# Side-chain swaps in a nanobody against an Aeromonas DUF4377 protein

The target is a DUF4377 domain-containing protein from Aeromonas.

Target sequence: MKAPMLLCSALLLSACQSTPATETLYIQDKLADCVGVAPMKCMQVRSQPGESWTLFYQQIEGFTFEPGFRYQLEVRTEQLTDVPADASSVRYQLIKVVSKEAAR

Starting nanobody: QVQLVESGGGVVQPGRSLRLSCAASGFTIEYDNTGWYRQAPGKQRELVASIWSSGGQTYYADSVKGRFTISRDNSKNTMYLQMNSLKPEDTAVYYCAKYYVTPSGETLYVWGQGTQVTVSS

Predicted structure:
């Protein structure tokens, strides 16, 4: 008698839902002038030591910036895609403060 | 779904006050960039006030400085515009908005439906 050996594995097609990613952000000790819809002050961030600082127009949930300190943060990112067009926004949430060092 | 709903508009006499509310859903207003805009008949929509970090950074158009105050109640995920000493020139549809500045420098908006404010004697 022939036994069927074929059982298809159920492939869970995970939705292409954005999975929150984690990343490291370095935060400079001062805010910088920036222009969103109006003149503002922005955090300055970089992903690696030694990179140039870039303006950061968003906020990080759970994080309160204090001038005079340099930070290394671990953050979670999530794309918000429930807005029109392909111009989704990115939400940042603090996971932890890896270091907080007074600038000299 | 990101949504903003304005309320509190109405008809008032000059010199009186109104408080507008903007209830937000689908995002956390405390950590986002939001503001109030207005559009009078036949005019372009203009920025009135903006607030974007834990209540520490605000902007006001010159025409409203000293009269209008933007604020947030984070526990209700709601933004407010307190409008004092109202003038006929403040007559407009008032919109709340969330905005996002892309890495390339574009500003993207999500708008509320608007609430009418009419200041007339």
């Amino acid at each position: 008698m022939k036994a069927p050996m074929l059982l298809c594995s159920a492939l869970l097609l995970s939705a292409c839902q954005s999975t929150p990613a984690t990343e490291t952000l370095y935060i400079q000790d001062k805010l910088a002038d920036c222009v969103g819809v109006a003149p503002m002050k922005c955090m300055q961030v970089r992903s690696q030591p030694g990179e140039s600082w870039t303006l950061f127009y968003q906020q990080i949930e759970g994080f309160t910036f204090e001038p005079g300190f340099r930070y290394q943060l671990e953050v979670r990112t999530e794309q918000l895609t429930d807005v029109p067009a392909d111009a989704s926004s990115v939400r940042y949430q603090l996971i932890k403060v890896v270091s907080k060092e007074a600038a000299r | 779904q990101v949504q903003l709903v304005e309320s509190g508009g109405g008809v008032v006499q000059p010199g009186r006050s109104l408080r507008l509310s903007c209830a937000a859903s689908g995002f956390t207003i405390e950590y986002d960039n939001t503001g109030w805009y207005r559009q009078a008949p036949g005019k372009q929509r203009e920025l009135v006030a903006s607030i974007w970090s834990s209540g520490g950074q605000t902007y006001y158009a010159d025409s409203v400085k000293g009269r209008f105050t933007i604020s947030r109640d984070n526990s209700k995920n709601t933004m407010y515009l307190q409008m004092n000493s109202l003038k006929p020139e403040d007559t407009a549809v008032y919109y709340c908005a969330k905005y996002y500045v892309t890495p390339s420098g574009e500003t993207l908006y999500v708008w509320g439906q608007g609430t009418q404010v009419t200041v007339s004697s």

Every structure and effect here is computed rather than measured, with outcomes resting on how a structure prediction model scores the interface.

## S54P/V101I

S54P/V101I comes out ahead of the starting nanobody in the prediction. In CDR2, S54 has no stable partner, whereas proline rests against target L31. In CDR3, isoleucine keeps valine's packing with target Y57 and backbone hydrogen bond to target Q58, and it also reaches target G36. Binder S53 gains a backbone hydrogen bond to target Q59.

Both swaps add nonpolar contact, so either could be responsible. This design becomes the template, the running best on which further swaps are made.

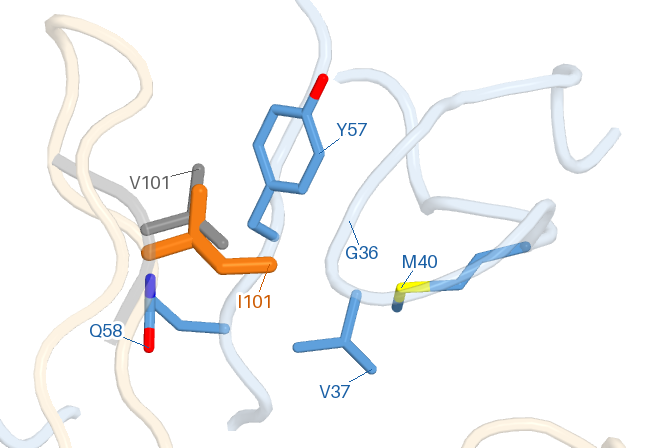
V101I beside target G36, V37, M40, Y57 and Q58, with the old side chain gray, the new one orange and target residues blue. Each close-up shows one of several predicted models, with close polar atoms joined by dashes; the description keeps to bonds found in a majority of the models.

## Y31H

The predicted effect of Y31H is negative, so the template stands. This CDR1 tyrosine lies against target E61 and G62, while the smaller histidine reaches only E61. Binder S53 also trades its backbone hydrogen bond to target Q59 for a side-chain one. The cost may come from that rearrangement as much as from the smaller ring.

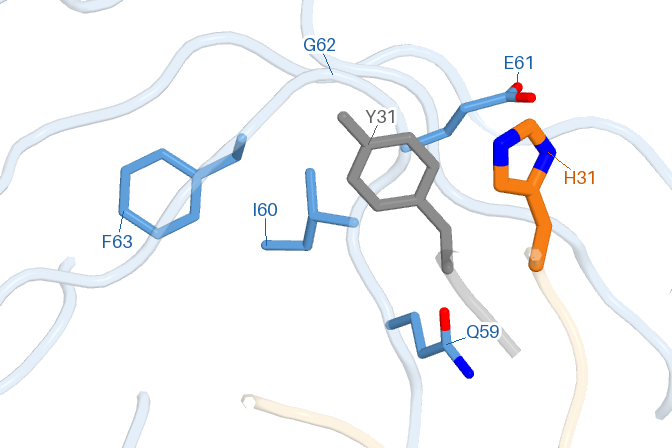
Y31H with target Q59, I60, E61, G62 and F63.

## Y31I/Q57F/Y59F/T107M

Y31I/Q57F/Y59F/T107M is far inferior by the score and is dropped. The model cannot place this nanobody reliably, so only the old contacts offer clues. In the template, Y31 meets target E61 and G62, Y59 covers target A38 and P39, and T107 grazes target V37. Binder Q57 leans on target K41 and hydrogen-bonds to its backbone. A phenylalanine side chain cannot make that bond, which is one plausible cost among the four swaps.

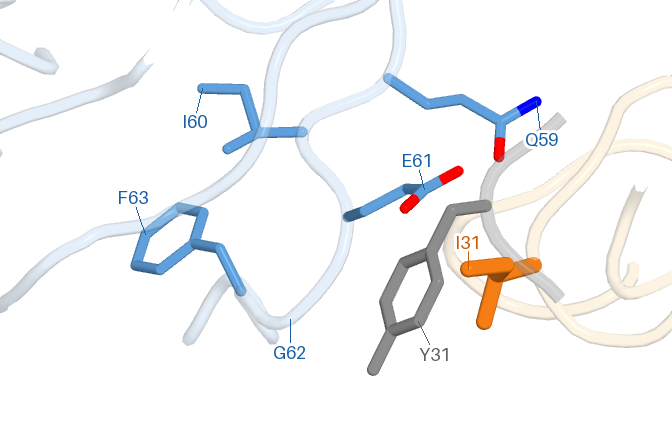
Y31I alongside the target stretch from Q59 to F63.

## Y100W

With Y100W, the nanobody is predicted to bind more weakly. The CDR3 tyrosine nestles against target Q58, S89 and V90. Tryptophan keeps S89 but otherwise contacts target V83 and P84, and neighboring binder I101 loses its backbone hydrogen bond to target Q58. The larger ring seems unable to sit where tyrosine does. The template keeps Y100.

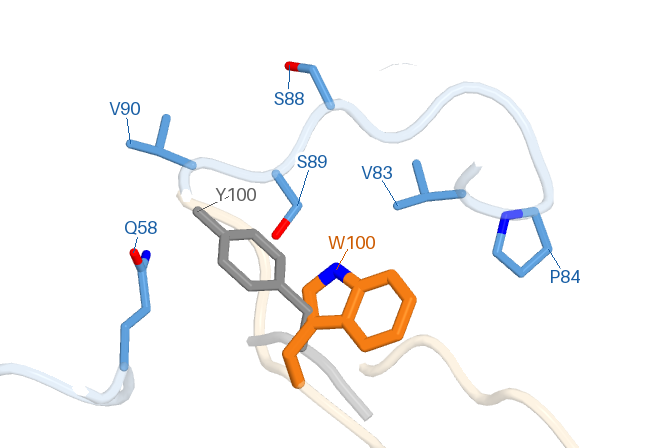
Y100W among target Q58, V83, P84, S88, S89 and V90.

## Y31H/W52Y/P54A/I101V

Y31H/W52Y/P54A/I101V falls far behind in the prediction and is not kept. No trustworthy pose emerges. The design repeats the unfavorable histidine, changes the ring lying on target M40, and trims both P54, which touches target L31, and I101, which touches target G36 and Y57. Several losses of packing may add up, but their shares cannot be separated.

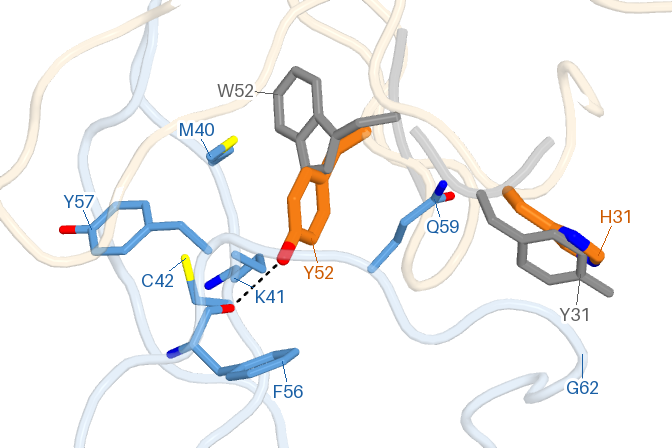
W52Y and Y31H with target M40, K41, C42, F56, Y57, Q59 and G62.

## W52Y/Y100F

W52Y/Y100F is predicted to weaken binding, leaving the template unchanged. Binder Y52 retains tryptophan's contact with target M40 and adds a hydrogen bond to the backbone of target K41. Binder F100 meets target Q58, S89 and V90 just as tyrosine does. These contacts do not explain the decline, although the missing hydroxyl at position 100 is a candidate.

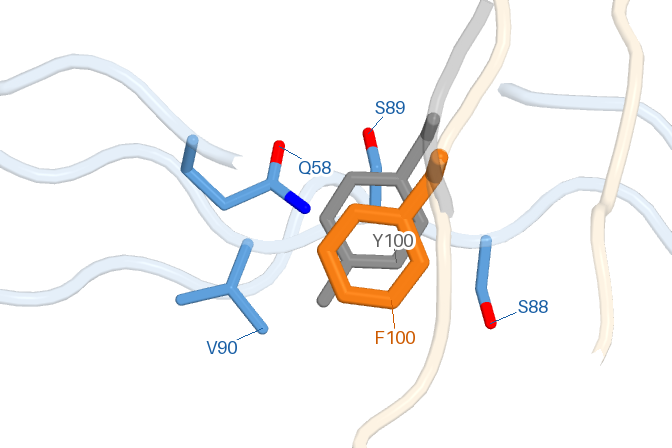
Y100F against target Q58, S88, S89 and V90.

## Y59W/Y109W

Y59W/Y109W is inferior by the score and is set aside. In CDR2, Y59 spans target A38 and P39, but tryptophan holds only A38. In CDR3, Y109 skims target V37, and tryptophan adds just a glancing contact with target P84. Elsewhere, binder Y100 gains target L80, while binder E106 ends up near the similarly negative target D86. The bigger rings apparently buy little packing, and the charge pairing may hurt.

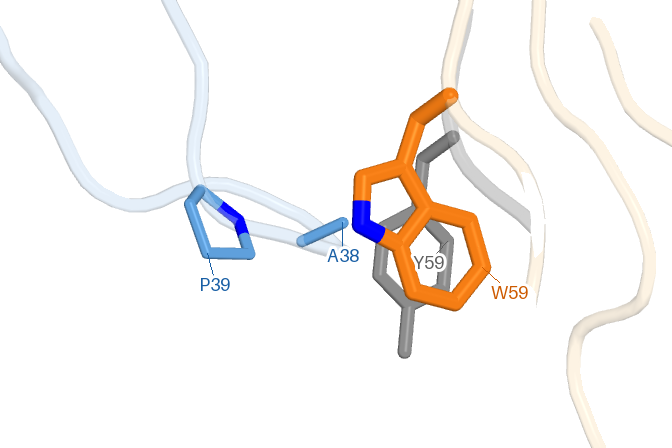
Y59W next to target A38 and P39.

## P54M/Y100A

For P54M/Y100A the predicted effect is negative, and neither swap is kept. Methionine exchanges proline's contact with target L31 for target M43 and F65. Alanine gives up the tyrosine's packing with target Q58, S89 and V90 and only brushes S88. The backbone hydrogen bonds from binder S53 to target Q59 and from binder I101 to target Q58 also disappear. Removing the ring is the likelier cause, though this design does not isolate it.

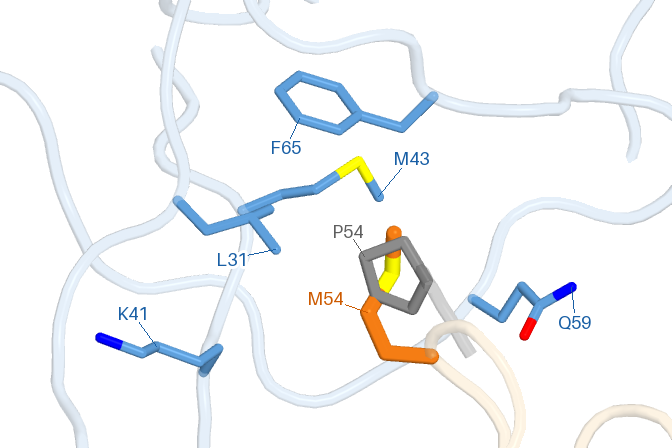
P54M with target L31, K41, M43, Q59 and F65.

## Y31N/W52Y/G55L/T107I

Y31N/W52Y/G55L/T107I is predicted to bind more tightly and becomes the template. The nanobody settles into a shifted pose. Its Y52 keeps target M40, adds packing with target Y57 and hydrogen-bonds to that residue's backbone. Where G55 had no lasting contact, leucine reaches target L31 and F65. Binder I107 sits against target G36 and V37, where threonine only grazed V37. Binder N31 keeps target E61 but not G62.

Binder P54 moves from target L31 to Q59, and binder S53 now bonds to Q59 through its side chain instead of its backbone. Binder N33 loses its bond to the target Y57 backbone.

Better coverage of hydrophobic target residues is a reasonable explanation, but no single swap can claim the gain. W52Y also appears in two losing designs, so its value may depend on its neighbors.

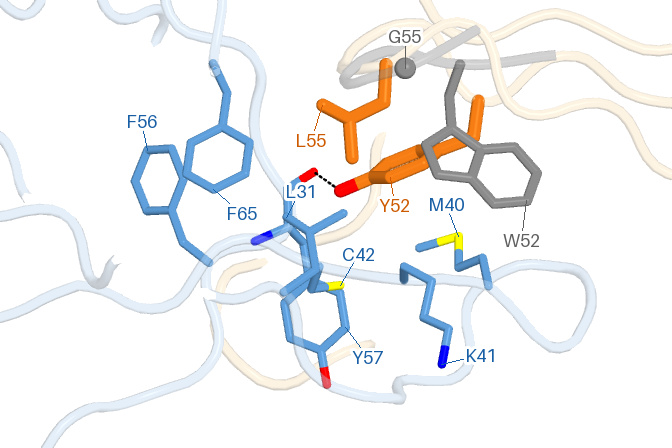
W52Y and G55L amid target L31, M40, K41, C42, F56, Y57 and F65.

## D32P/Y100R

D32P/Y100R comes out far behind in the prediction, so the template holds. Binder D32 sits near the like-charged target D82 but forms a salt bridge with target R91. Proline removes both interactions and makes a backbone hydrogen bond to target Q59. Binder Y100 lies against target Q58, L80 and S89 and bonds to the V90 backbone, whereas arginine hardly reaches L80 and S89.

The pose moves, and binder Y52 loses its hold on target Y57. New contacts, including binder P54 with target L31 and M43, do not compensate. A flexible, charged chain is probably a poor substitute for the ring, though the lost salt bridge may matter too.

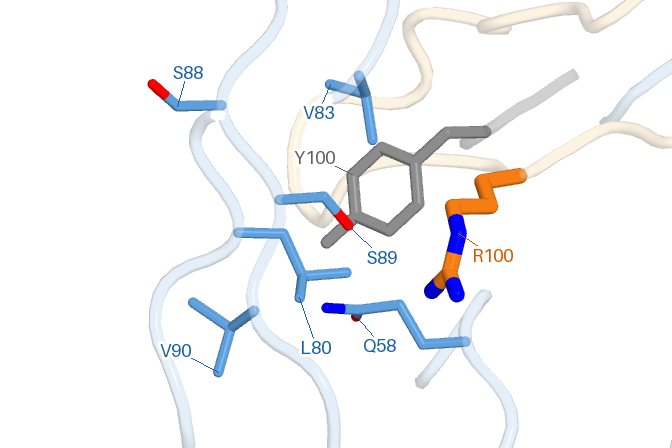
Y100R with target Q58, L80, V83, S88, S89 and V90.

## S53T/Q57E/I101H/T102M

S53T/Q57E/I101H/T102M is predicted to weaken binding greatly and is discarded. Its placement is too uncertain to read new contacts. In the template, S53 bonds to target Q59, Q57 bonds to the target K41 backbone, and T102 lightly touches target Y57 and Q58. Binder I101 lies on target M40 and Y57, with a backbone bond to Q58. Polar histidine may suit that greasy patch poorly, and charged glutamate cannot donate a hydrogen bond as glutamine can, but neither idea is tested alone.

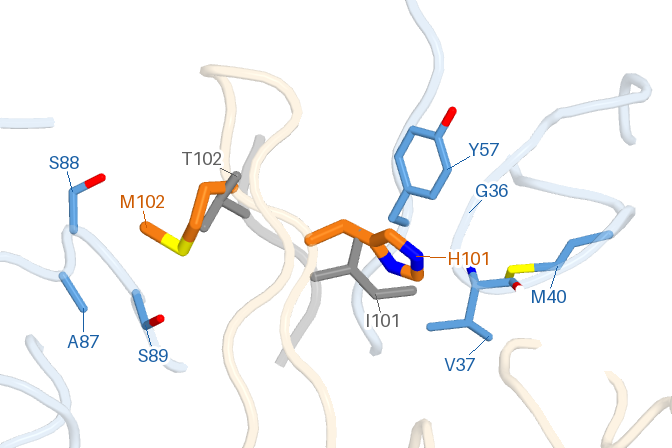
I101H and T102M near target G36, V37, M40, Y57, A87, S88 and S89.

## G56S

G56S is superior by the score and joins the template. Neither glycine nor serine makes a persistent target contact from this CDR2 position. Elsewhere, binder N31 gains a backbone hydrogen bond to target Q59 and binder S53 packs against the same residue, while binder L55 lets go of target L31. The benefit looks indirect, perhaps because serine restricts the loop's flexibility.

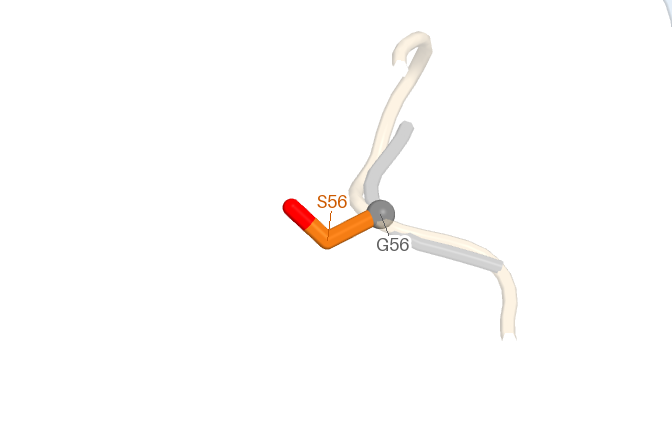
G56S, with no target residue close enough to be drawn.

## L108Y

L108Y leaves predicted binding about the same, and the template keeps leucine. This CDR3 leucine touches target V83, and tyrosine extends that to P84 and A87. Binder N31 gains a hydrogen bond to target E61, and binder P103 meets target Q58. Meanwhile, target D82 loses both its packing with binder K98 and its unfavorable closeness to binder D32. The changes may cancel, so a wider footprint need not be an improvement.

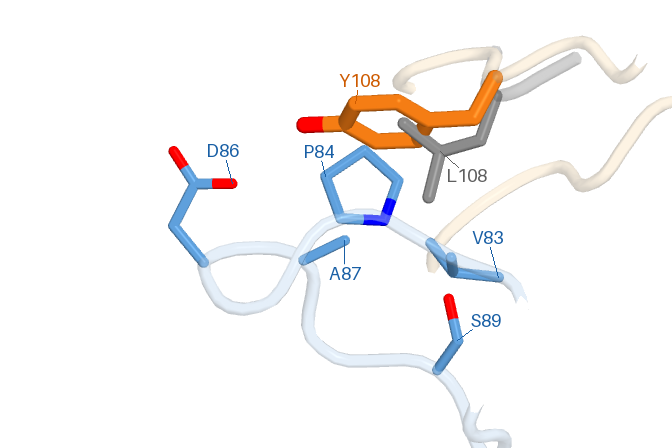
L108Y beside target V83, P84, D86, A87 and S89.

## N33T

The predicted effect of N33T is strongly negative, and N33 stays. This CDR1 asparagine only brushes target Q59, while threonine hydrogen-bonds to it. However, binder N31 loses its backbone bond to Q59, and binder V2 and D32 no longer sit by target D82. Binder L55 regains target L31. The β-branched threonine may reshape CDR1, although the contacts alone do not explain so large a drop.

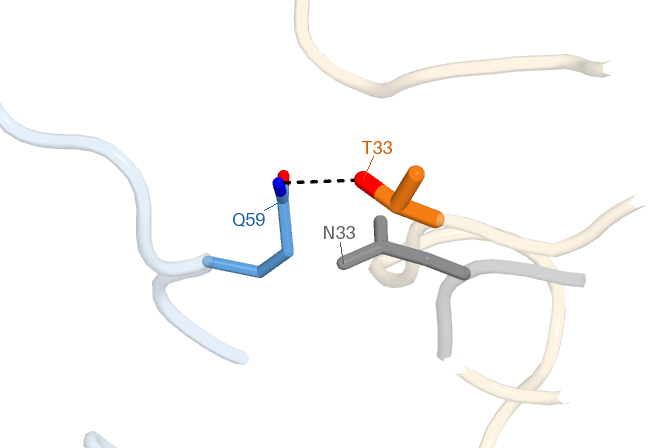
N33T next to target Q59.

## S50T/Y52W/Y59D/Y99L

S50T/Y52W/Y59D/Y99L is predicted to bind far more weakly and is not carried forward. The model finds no dependable arrangement for the complex. In the template, S50 grazes target V37, Y99 packs against it, Y59 covers target A38, and Y52 engages target M40 and Y57. Replacing three tyrosines removes the hydroxyl that bonds to the target Y57 backbone and puts a charge beside a nonpolar patch, either of which could contribute.

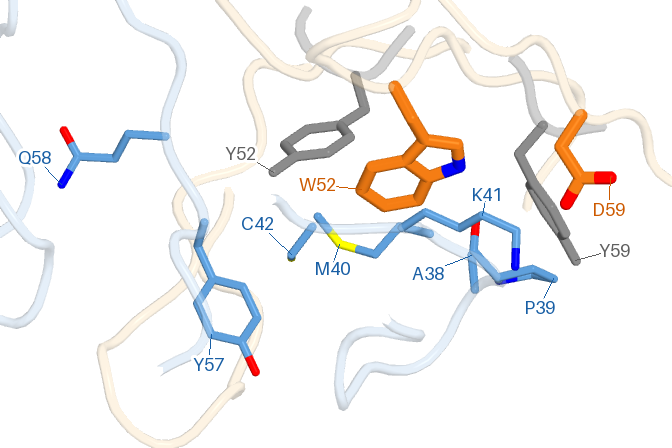
Y52W and Y59D with target A38, P39, M40, K41, C42, Y57 and Q58.

## F27V

F27V comes out about level in the prediction, so the template is retained. In CDR1, valine packs against target D82, which phenylalanine scarcely touches. That gain may be offset by lost packing between binder S53, K98 and L108 and target Q59, D82 and V83, respectively.

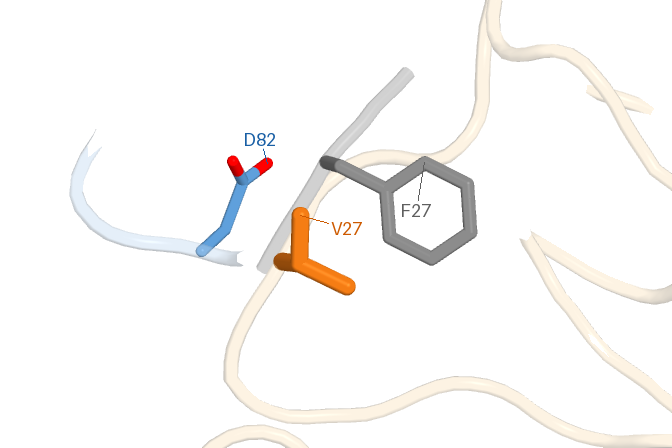
F27V beside target D82.

## The resulting nanobody

The best design overall carries Y31N/W52Y/S54P/G55L/G56S/V101I/T107I. It is far superior to the start by the score, and its interface is confidently predicted.

Final sequence: QVQLVESGGGVVQPGRSLRLSCAASGFTIENDNTGWYRQAPGKQRELVASIYSPLSQTYYADSVKGRFTISRDNSKNTMYLQMNSLKPEDTAVYYCAKYYITPSGEILYVWGQGTQVTVSS

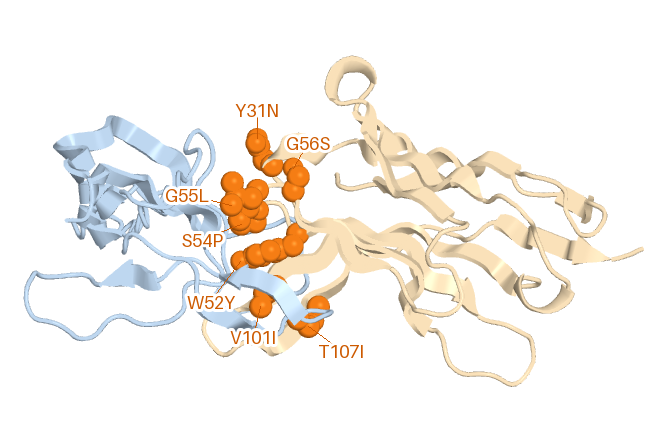
The whole final complex, with the target pale blue, the binder pale orange and side chains that differ from the start as orange spheres.

## What this target wants from a binder

The predictions favor tyrosine at binder position 100, where it packs against target Q58, L80 and S89 and hydrogen-bonds to Q58 and the V90 backbone. Every design replacing it falls behind, although only tryptophan is tested alone.

They also favor nonpolar coverage of the target's hydrophobic residues. Binder I101 covers target M40 and Y57, I107 covers target G36 and V37, and L55 meets target F65, though each arrives with other swaps. Binder Y59 and Y99 add rings over target A38 and V37.

Around this packing, the favored design bonds to the target backbone, through binder Y52 to target Y57 and binder Q57 to target K41. Compact binder residues N31, S53 and P54 gather around target Q59, with serine preferred over glycine at binder position 56.

The predictions argue against threonine at binder position 33, histidine at 31, tryptophan at 100, and tryptophans at 59 and 109 together. Extra bulk at 108 brings no clear benefit, and replacing several established contact residues at once usually costs the model its confidence in the pose.